A proline sits on a beta strand of the target, a peptidase from Pradovirus, in a site where nonpolar side chains are bordered by lysines and an arginine. A 63-residue minibinder meets this site mainly through its third and fourth helices. All structures and binding effects described here are computed, not measured.

Target sequence: MTTICWDGKHLWADSQATQGDHKHTVRKIMPVSTPTGPVLLGVTGDFTVLRPVLAALKAGEGYEEHVGKSATVLVVKDGVLTVTTGKQQWVEEAPYFDGSGKALALGAYHASKSVAKAMAAAIAHDVYSSGPIIKLKAPVRKA

Starting binder: PDYPLLAQLSPEDRAIFERGLAEDEDFAVFAPIYRNDEESMRDLFRLAAHYQQGPGYRPAFDQ

Backbone model:
Amino acid sequence: MTTICWDGKHLWADSQATQGDHKHTVRKIMPVSTPTGPVLLGVTGDFTVLRPVLAALKAGEGYEEHVGKSATVLVVKDGVLTVTTGKQQWVEEAPYFDGSGKALALGAYHASKSVAKAMAAAIAHDVYSSGPIIKLKAPVRKA
Amino acid sequence: PDYPLLAQLSPEDRAIFERGLAEDEDFAVFAPIYRNDEESMRDLFRLAAHYQQGPGYRPAFDQ
Repeated sequence: MTTICWDGKHLWADSQATQGDHKHTVRKIMPVSTPTGPVLLGVTGDFTVLRPVLAALKAGEGYEEHVGKSATVLVVKDGVLTVTTGKQQWVEEAPYFDGSGKALALGAYHASKSVAKAMAAAIAHDVYSSGPIIKLKAPVRKA
Repeated sequence: PDYPLLAQLSPEDRAIFERGLAEDEDFAVFAPIYRNDEESMRDLFRLAAHYQQGPGYRPAFDQ
């Protein structure tokens, strides 16, 4: 389960994977170099989509066909967030929250106007989200 | 380019950083972008270190 956020400048995520009665630390957001430039990749739900999505991004190919309804993939390129699930893609405006902790994070964001506080609230109160909170700045490529 | 993080690294972690620049496409592209953003640069380094050394590796700054 996951708390993930795009704030317009950074992609943020928790680090908890839950499997039955167990939890462990995983990376949910990562920097990726593609033929058309650097992107940030985020994955929530079914993480088995990561390898084929990553391969498609590295090849400069479409990846939506790999992302069924059990996963949501976030790609940030040139400051624009594209969300993919159920083989459908669309652009989302910042701030965007997703995952099991999204309602907690959104509520705290509304009250505070702070993504850092929103992520902290979700980590504190969603049993399926835990630290470390990972924050990656959107890459800016200038000619 | 100068990398502020590189000056803080142990010799082992410095070797990992330099190997990332030479051999890891994602690291080589993102390291210059993040060089003055310590939080992002440390996270980028953790990923490179995990890839090179295995999933249990922890940089000295995380110990």

Each step mutates the parent sequence, meaning the best design so far, and is judged against it.

## Step 1: L47Y

Q: What happens when the binder's Leu47, on helix 4, becomes tyrosine?

A: L47Y is expected to enhance affinity and is carried forward. Leucine rests against target Arg27 and Pro31. Tyrosine keeps both contacts, reaches target Met30 and Leu136, and hydrogen-bonds to Arg27. A broad ring with a polar tip probably suits this border between nonpolar and charged surface.

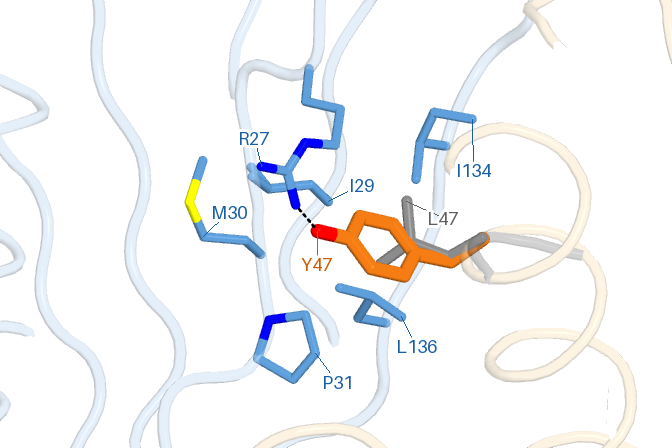
L47Y beside target Arg27, Met30, Pro31 and Leu136, with the old side chain gray, the new one orange and target residues blue. Only one of the repeated predictions is pictured each time, with dashes for its possible hydrogen bonds; the discussion ignores those that don't recur across predictions.

## Step 2: Y47E/Y51K

Q: How does the binder fare with charges in place of two helix 4 tyrosines?

A: Y47E/Y51K is far less likely to bind, by the model. In the parent sequence both rings touch target Arg27, and Tyr47 also covers nearby nonpolar surface. The variant has no reliable placement. Losing that cover is a plausible cause, but the two mutations cannot be separated.

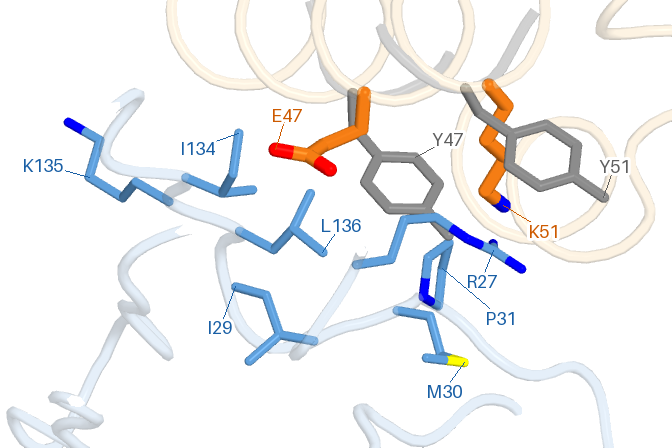
Y47E/Y51K overlaid on the parent pose, near target Arg27, Pro31 and Leu136.

## Step 3: L44H

Q: What does histidine do in place of the binder's Leu44, on helix 4?

A: L44H is predicted to be damaging. Histidine retains leucine's contact with target Pro31, adds Leu136 and hydrogen-bonds to the Lys137 backbone. These gains do not explain the result, though partly burying a polar ring may cost more than the bond repays.

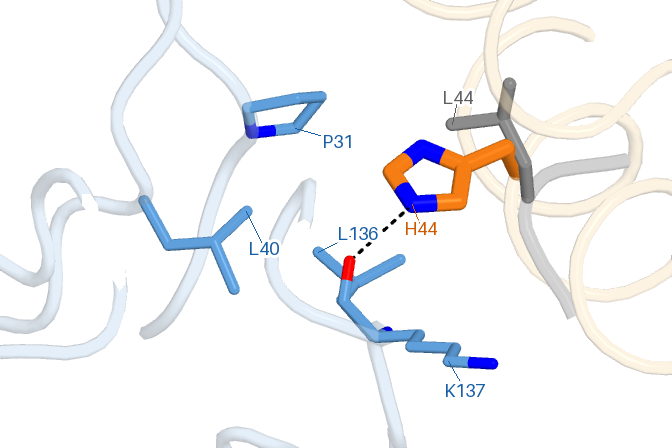
L44H among target Pro31, Leu40, Leu136 and Lys137.

## Step 4: I33R

Q: What if the binder's Ile33, on helix 3, becomes arginine?

A: I33R is predicted to be tolerated, with no clear gain, and is not kept. Isoleucine touches target Pro38 and Pro139, while arginine retains only Pro38. The position may be open enough for the charge to stay in water.

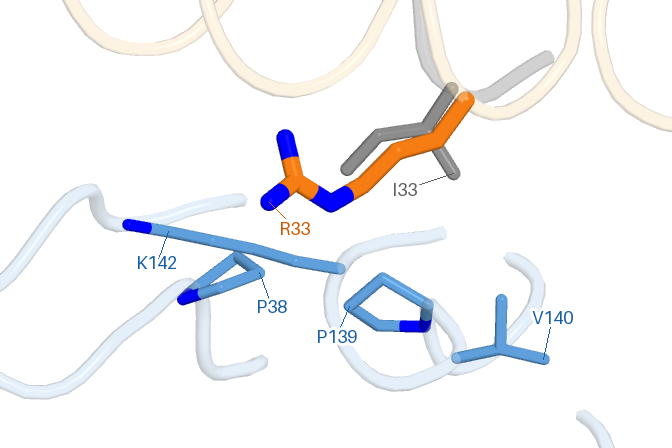
I33R near target Pro38 and Pro139.

## Step 5: F30W

Q: How does a larger ring perform at the binder's Phe30, on helix 3?

A: F30W is expected to reduce affinity. Phenylalanine nestles among target Pro31, Val32, Pro38, Leu40 and Pro139. Tryptophan lies against Arg27, Met30 and Pro31 instead, and binder Val29 and Ile33 lose contacts. The larger ring seems not to fit the original spot.

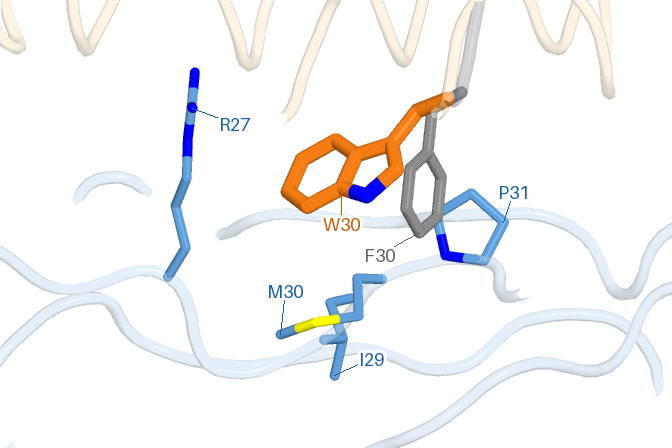
F30W with the old binder overlaid on the new pose, near target Arg27, Met30 and Pro31.

## Step 6: E25L/F30I

Q: What follows when binder Glu25 and Phe30, both on helix 3, turn aliphatic?

A: The model finds E25L/F30I much less likely to bind. No dependable complex emerges. Leucine cannot form Glu25's salt bridge to target Lys58, and isoleucine lacks the flat ring that lies by target Pro31. Either loss could contribute.

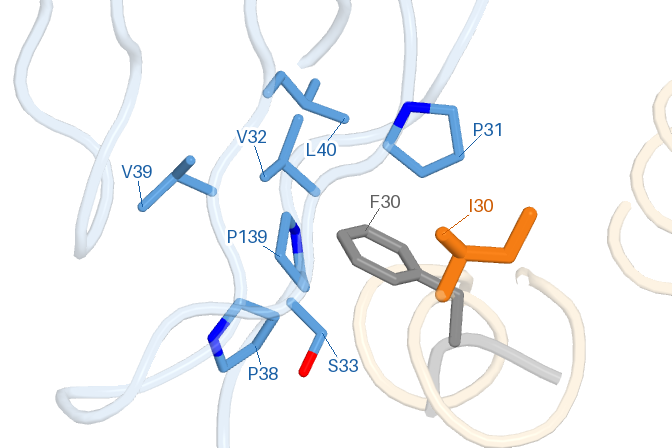
F30I overlaid on the parent pose, among target Pro31, Pro38, Leu40 and Pro139.

## Step 7: S40Y/P55T

Q: What comes of changing the binder's Ser40, on helix 4, together with its loop residue Pro55?

A: S40Y/P55T is predicted to be severely damaging. In the parent sequence, Ser40 touches target Lys137 and Pro55 touches target Thr25, but the variant's placement is uncertain. Tyrosine might crowd the interface, or threonine might loosen the loop.

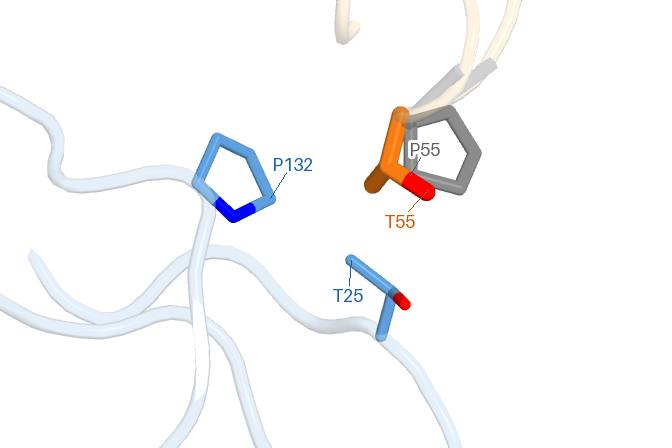
P55T overlaid on the parent pose, beside target Thr25 and Pro132.

## Step 8: Y34V

Q: What is the effect of valine at the binder's Tyr34, on helix 3?

A: Y34V is expected to reduce affinity sharply. Tyrosine leans on target Lys137 and hydrogen-bonds to its backbone, and without it the model finds no convincing arrangement. Valine probably lacks the reach, and it has no hydroxyl to offer.

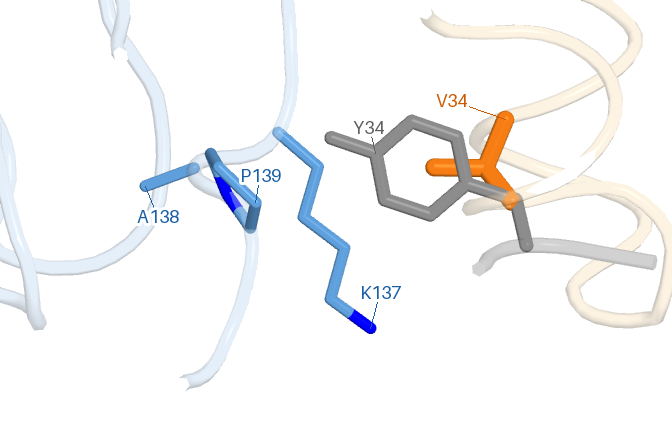
Y34V beside target Lys137, Ala138 and Pro139.

## Step 9: E25P

Q: What happens with proline at the binder's Glu25?

A: By the model, E25P is about as likely to bind as the parent sequence, which stays in place. The salt bridge to target Lys58 disappears, and proline only grazes target Ser33. That bridge appears dispensable in this background.

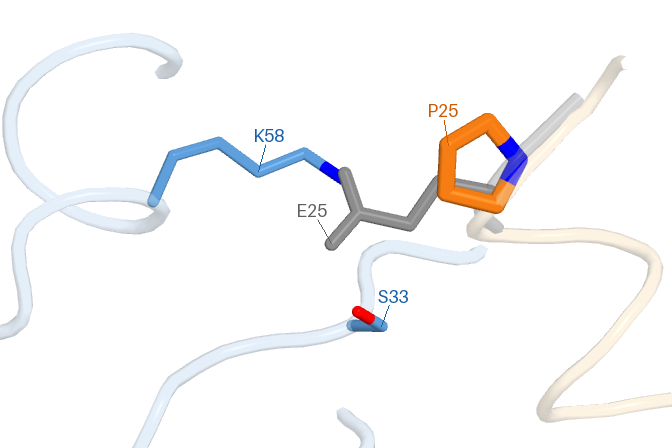
E25P near target Ser33 and Lys58.

## Step 10: H50M

Q: How does methionine compare with the binder's His50, on helix 4?

A: H50M is predicted to be advantageous and joins L47Y in the parent sequence. Histidine only brushes target Thr25, Pro132 and Ile134, whereas methionine settles against Ile134. A flexible nonpolar chain probably adapts better to this hydrophobic surface.

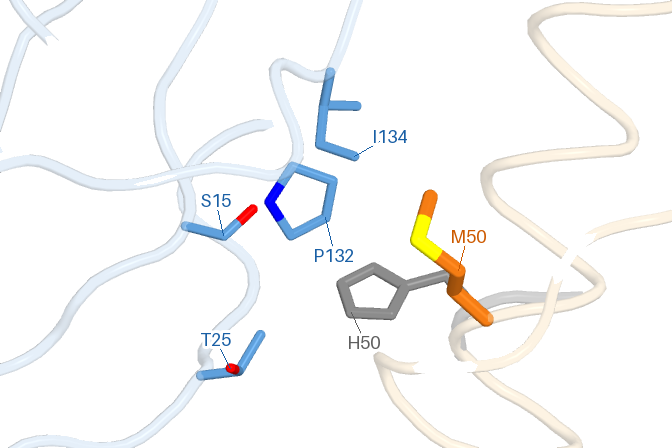
H50M near target Thr25, Pro132 and Ile134.

## Step 11: Y51E

Q: What does a negative charge do at the binder's Tyr51?

A: Y51E is expected to leave affinity about the same and is not adopted. Glutamate keeps the contact with target Arg27 and adds a salt bridge to it. The attraction may merely offset the lost ring and the cost of shedding water.

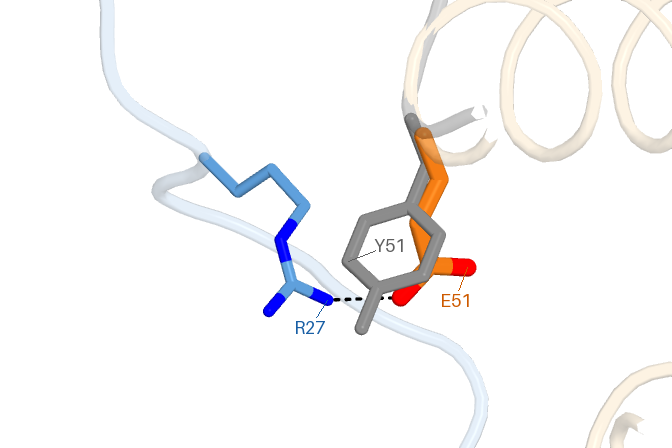
Y51E beside target Arg27.

## Step 12: F30L

Q: What if the binder's Phe30 becomes leucine?

A: A large drop in affinity is expected for F30L. Leucine still touches target Pro31, Pro38 and Pro139 but misses Val32 and Leu40. Together with the tryptophan result, this suggests that the spot selects for phenylalanine's size and shape, beyond simple hydrophobicity.

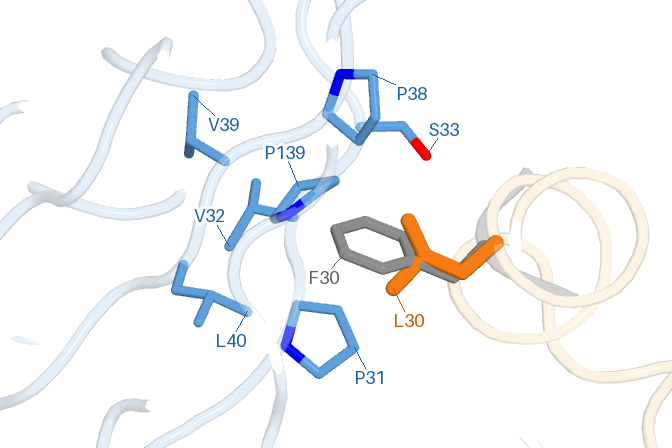
F30L among target Pro31, Val32, Pro38, Leu40 and Pro139.

## Step 13: D26F/Y51H

Q: How does the binder respond to phenylalanine at Asp26, on helix 3, plus histidine at Tyr51?

A: D26F/Y51H is more likely to bind, by the model, and both mutations are kept. Aspartate bonds to the target's Ser33 backbone and pairs with Lys58. Phenylalanine instead lies against target Met30, Pro31 and Leu54, while binder His51 preserves the contact with target Arg27. Binder Asp24 gains a salt bridge to that arginine, although binder Phe30 loses target Val32 and Pro38. Burying more nonpolar surface may explain the gain, but neither mutation is tested alone.

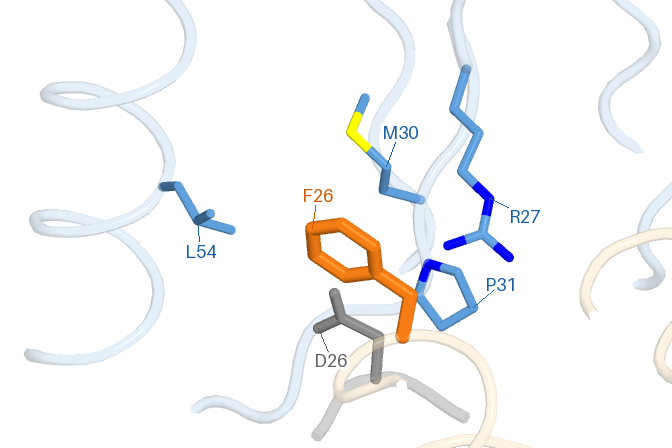
D26F with the old binder overlaid on the new pose, near target Met30, Pro31 and Leu54.

## Step 14: E25P/H51L

Q: What happens when proline at binder position 25 comes with leucine at 51?

A: E25P/H51L is predicted to be highly damaging. Proline gives up the bridge to target Lys58 and makes no lasting contact, while leucine still touches target Arg27. Binder Asp43 also loses its bridge to target Lys135. Step 9 might point to leucine as the cause, but the parent sequence has changed since then.

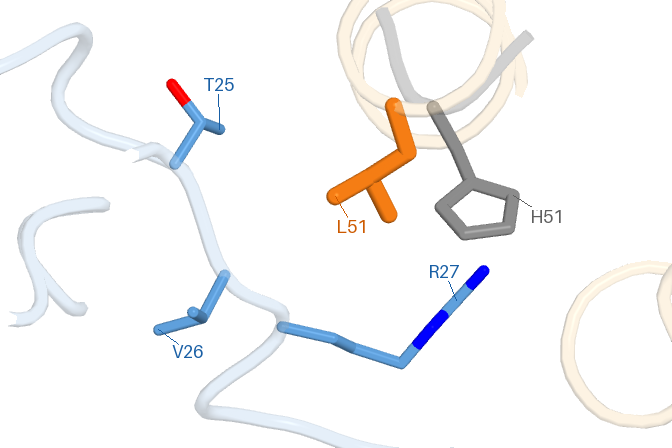
H51L beside target Thr25, Val26 and Arg27.

## Step 15: D24W

Q: What does tryptophan do at the binder's loop residue Asp24?

A: The model makes D24W less likely to bind. The salt bridge to target Arg27 goes, and tryptophan finds no stable partner. Binder Phe26 also slips off target Met30 and Leu54, so the aspartate may help hold helix 3 in position.

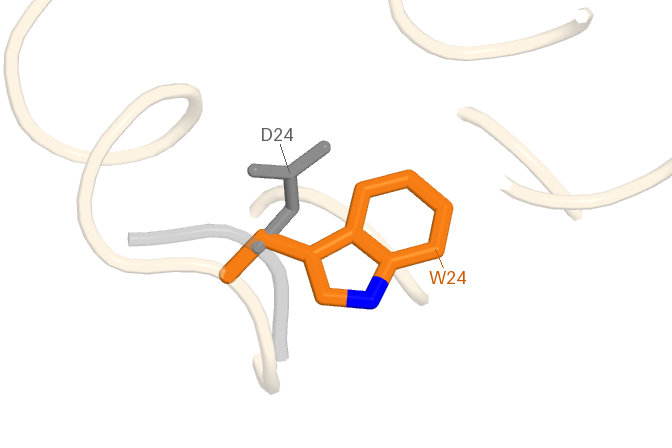
D24W with the old binder overlaid on the new pose and no target residue close enough to draw.

## Step 16: D43Y

Q: How does tyrosine fare at the binder's Asp43, on helix 4?

A: D43Y is expected to reduce affinity greatly. Aspartate pairs with target Lys135, and the variant cannot be placed with confidence. The lost charge, the added bulk or both may be responsible.

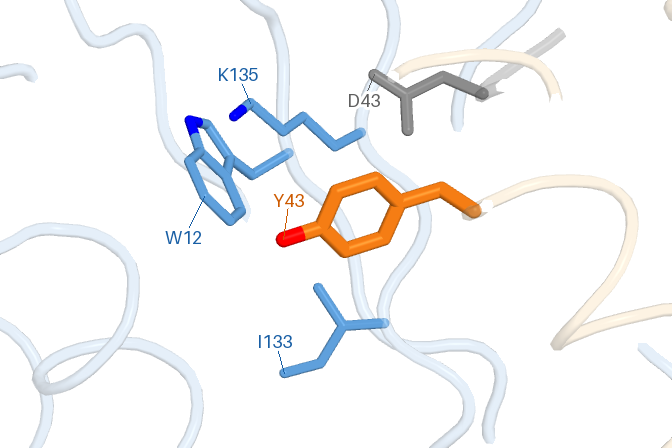
D43Y near target Trp12, Ile133 and Lys135.

## Step 17: F26N

Q: What if the binder's Phe26 becomes asparagine?

A: F26N is predicted to be damaging. Asparagine hydrogen-bonds to target Lys58 and the Ser33 backbone, much like the original aspartate, but abandons target Met30 and Leu54. Binder Asp24 also loses its salt bridge. Nonpolar packing seems worth more here than these polar bonds.

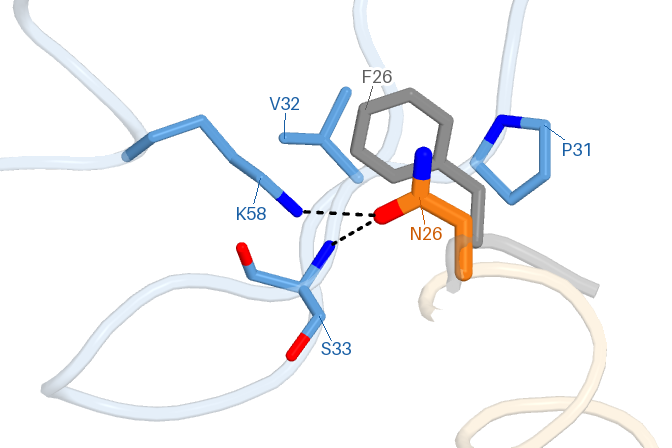
F26N with the old binder overlaid on the new pose, near target Pro31, Val32, Ser33 and Lys58.

## The resulting design

The best design carries D26F/L47Y/H50M/Y51H. By the model, it is far more likely to bind than the starting binder, and its interface is predicted with confidence.

Final sequence: PDYPLLAQLSPEDRAIFERGLAEDEFFAVFAPIYRNDEESMRDLFRYAAMHQQGPGYRPAFDQ

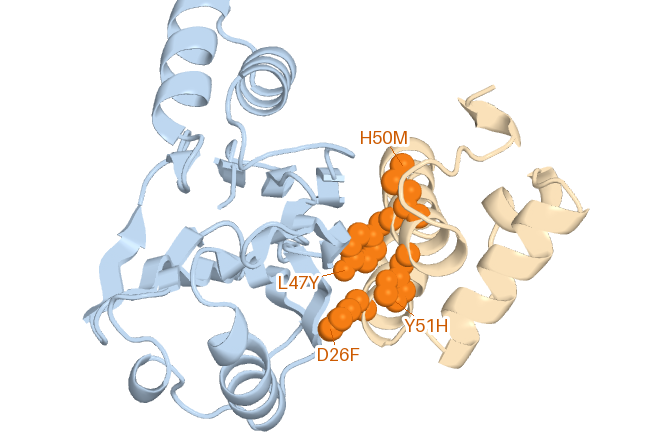
The whole final complex, with the target pale blue, the binder pale orange and side chains that differ from the start as orange spheres.

## What this target wants

The predictions favor aromatic side chains around target Pro31, supplied by binder Phe26, Phe30 and Tyr47. Position 30 prefers phenylalanine to both leucine and tryptophan. Binder Tyr34 and Tyr47 combine packing with hydrogen bonds to the target backbone, and methionine is favored over histidine at position 50, where it finally rests on target Pro132.

Around this core, the predictions favor keeping binder Asp24 opposite target Arg27 and binder Asp43 opposite target Lys135. Binder positions 25, 33 and 51 each tolerate a single substitution, though that tolerance may not extend to combinations or other backgrounds.

The changes to avoid, by the model, are polar replacements such as F26N and L44H, removal of the ring at binder position 30 or 34, and bulky aromatics in place of those two aspartates. An added hydrogen bond or salt bridge does not by itself improve predicted binding.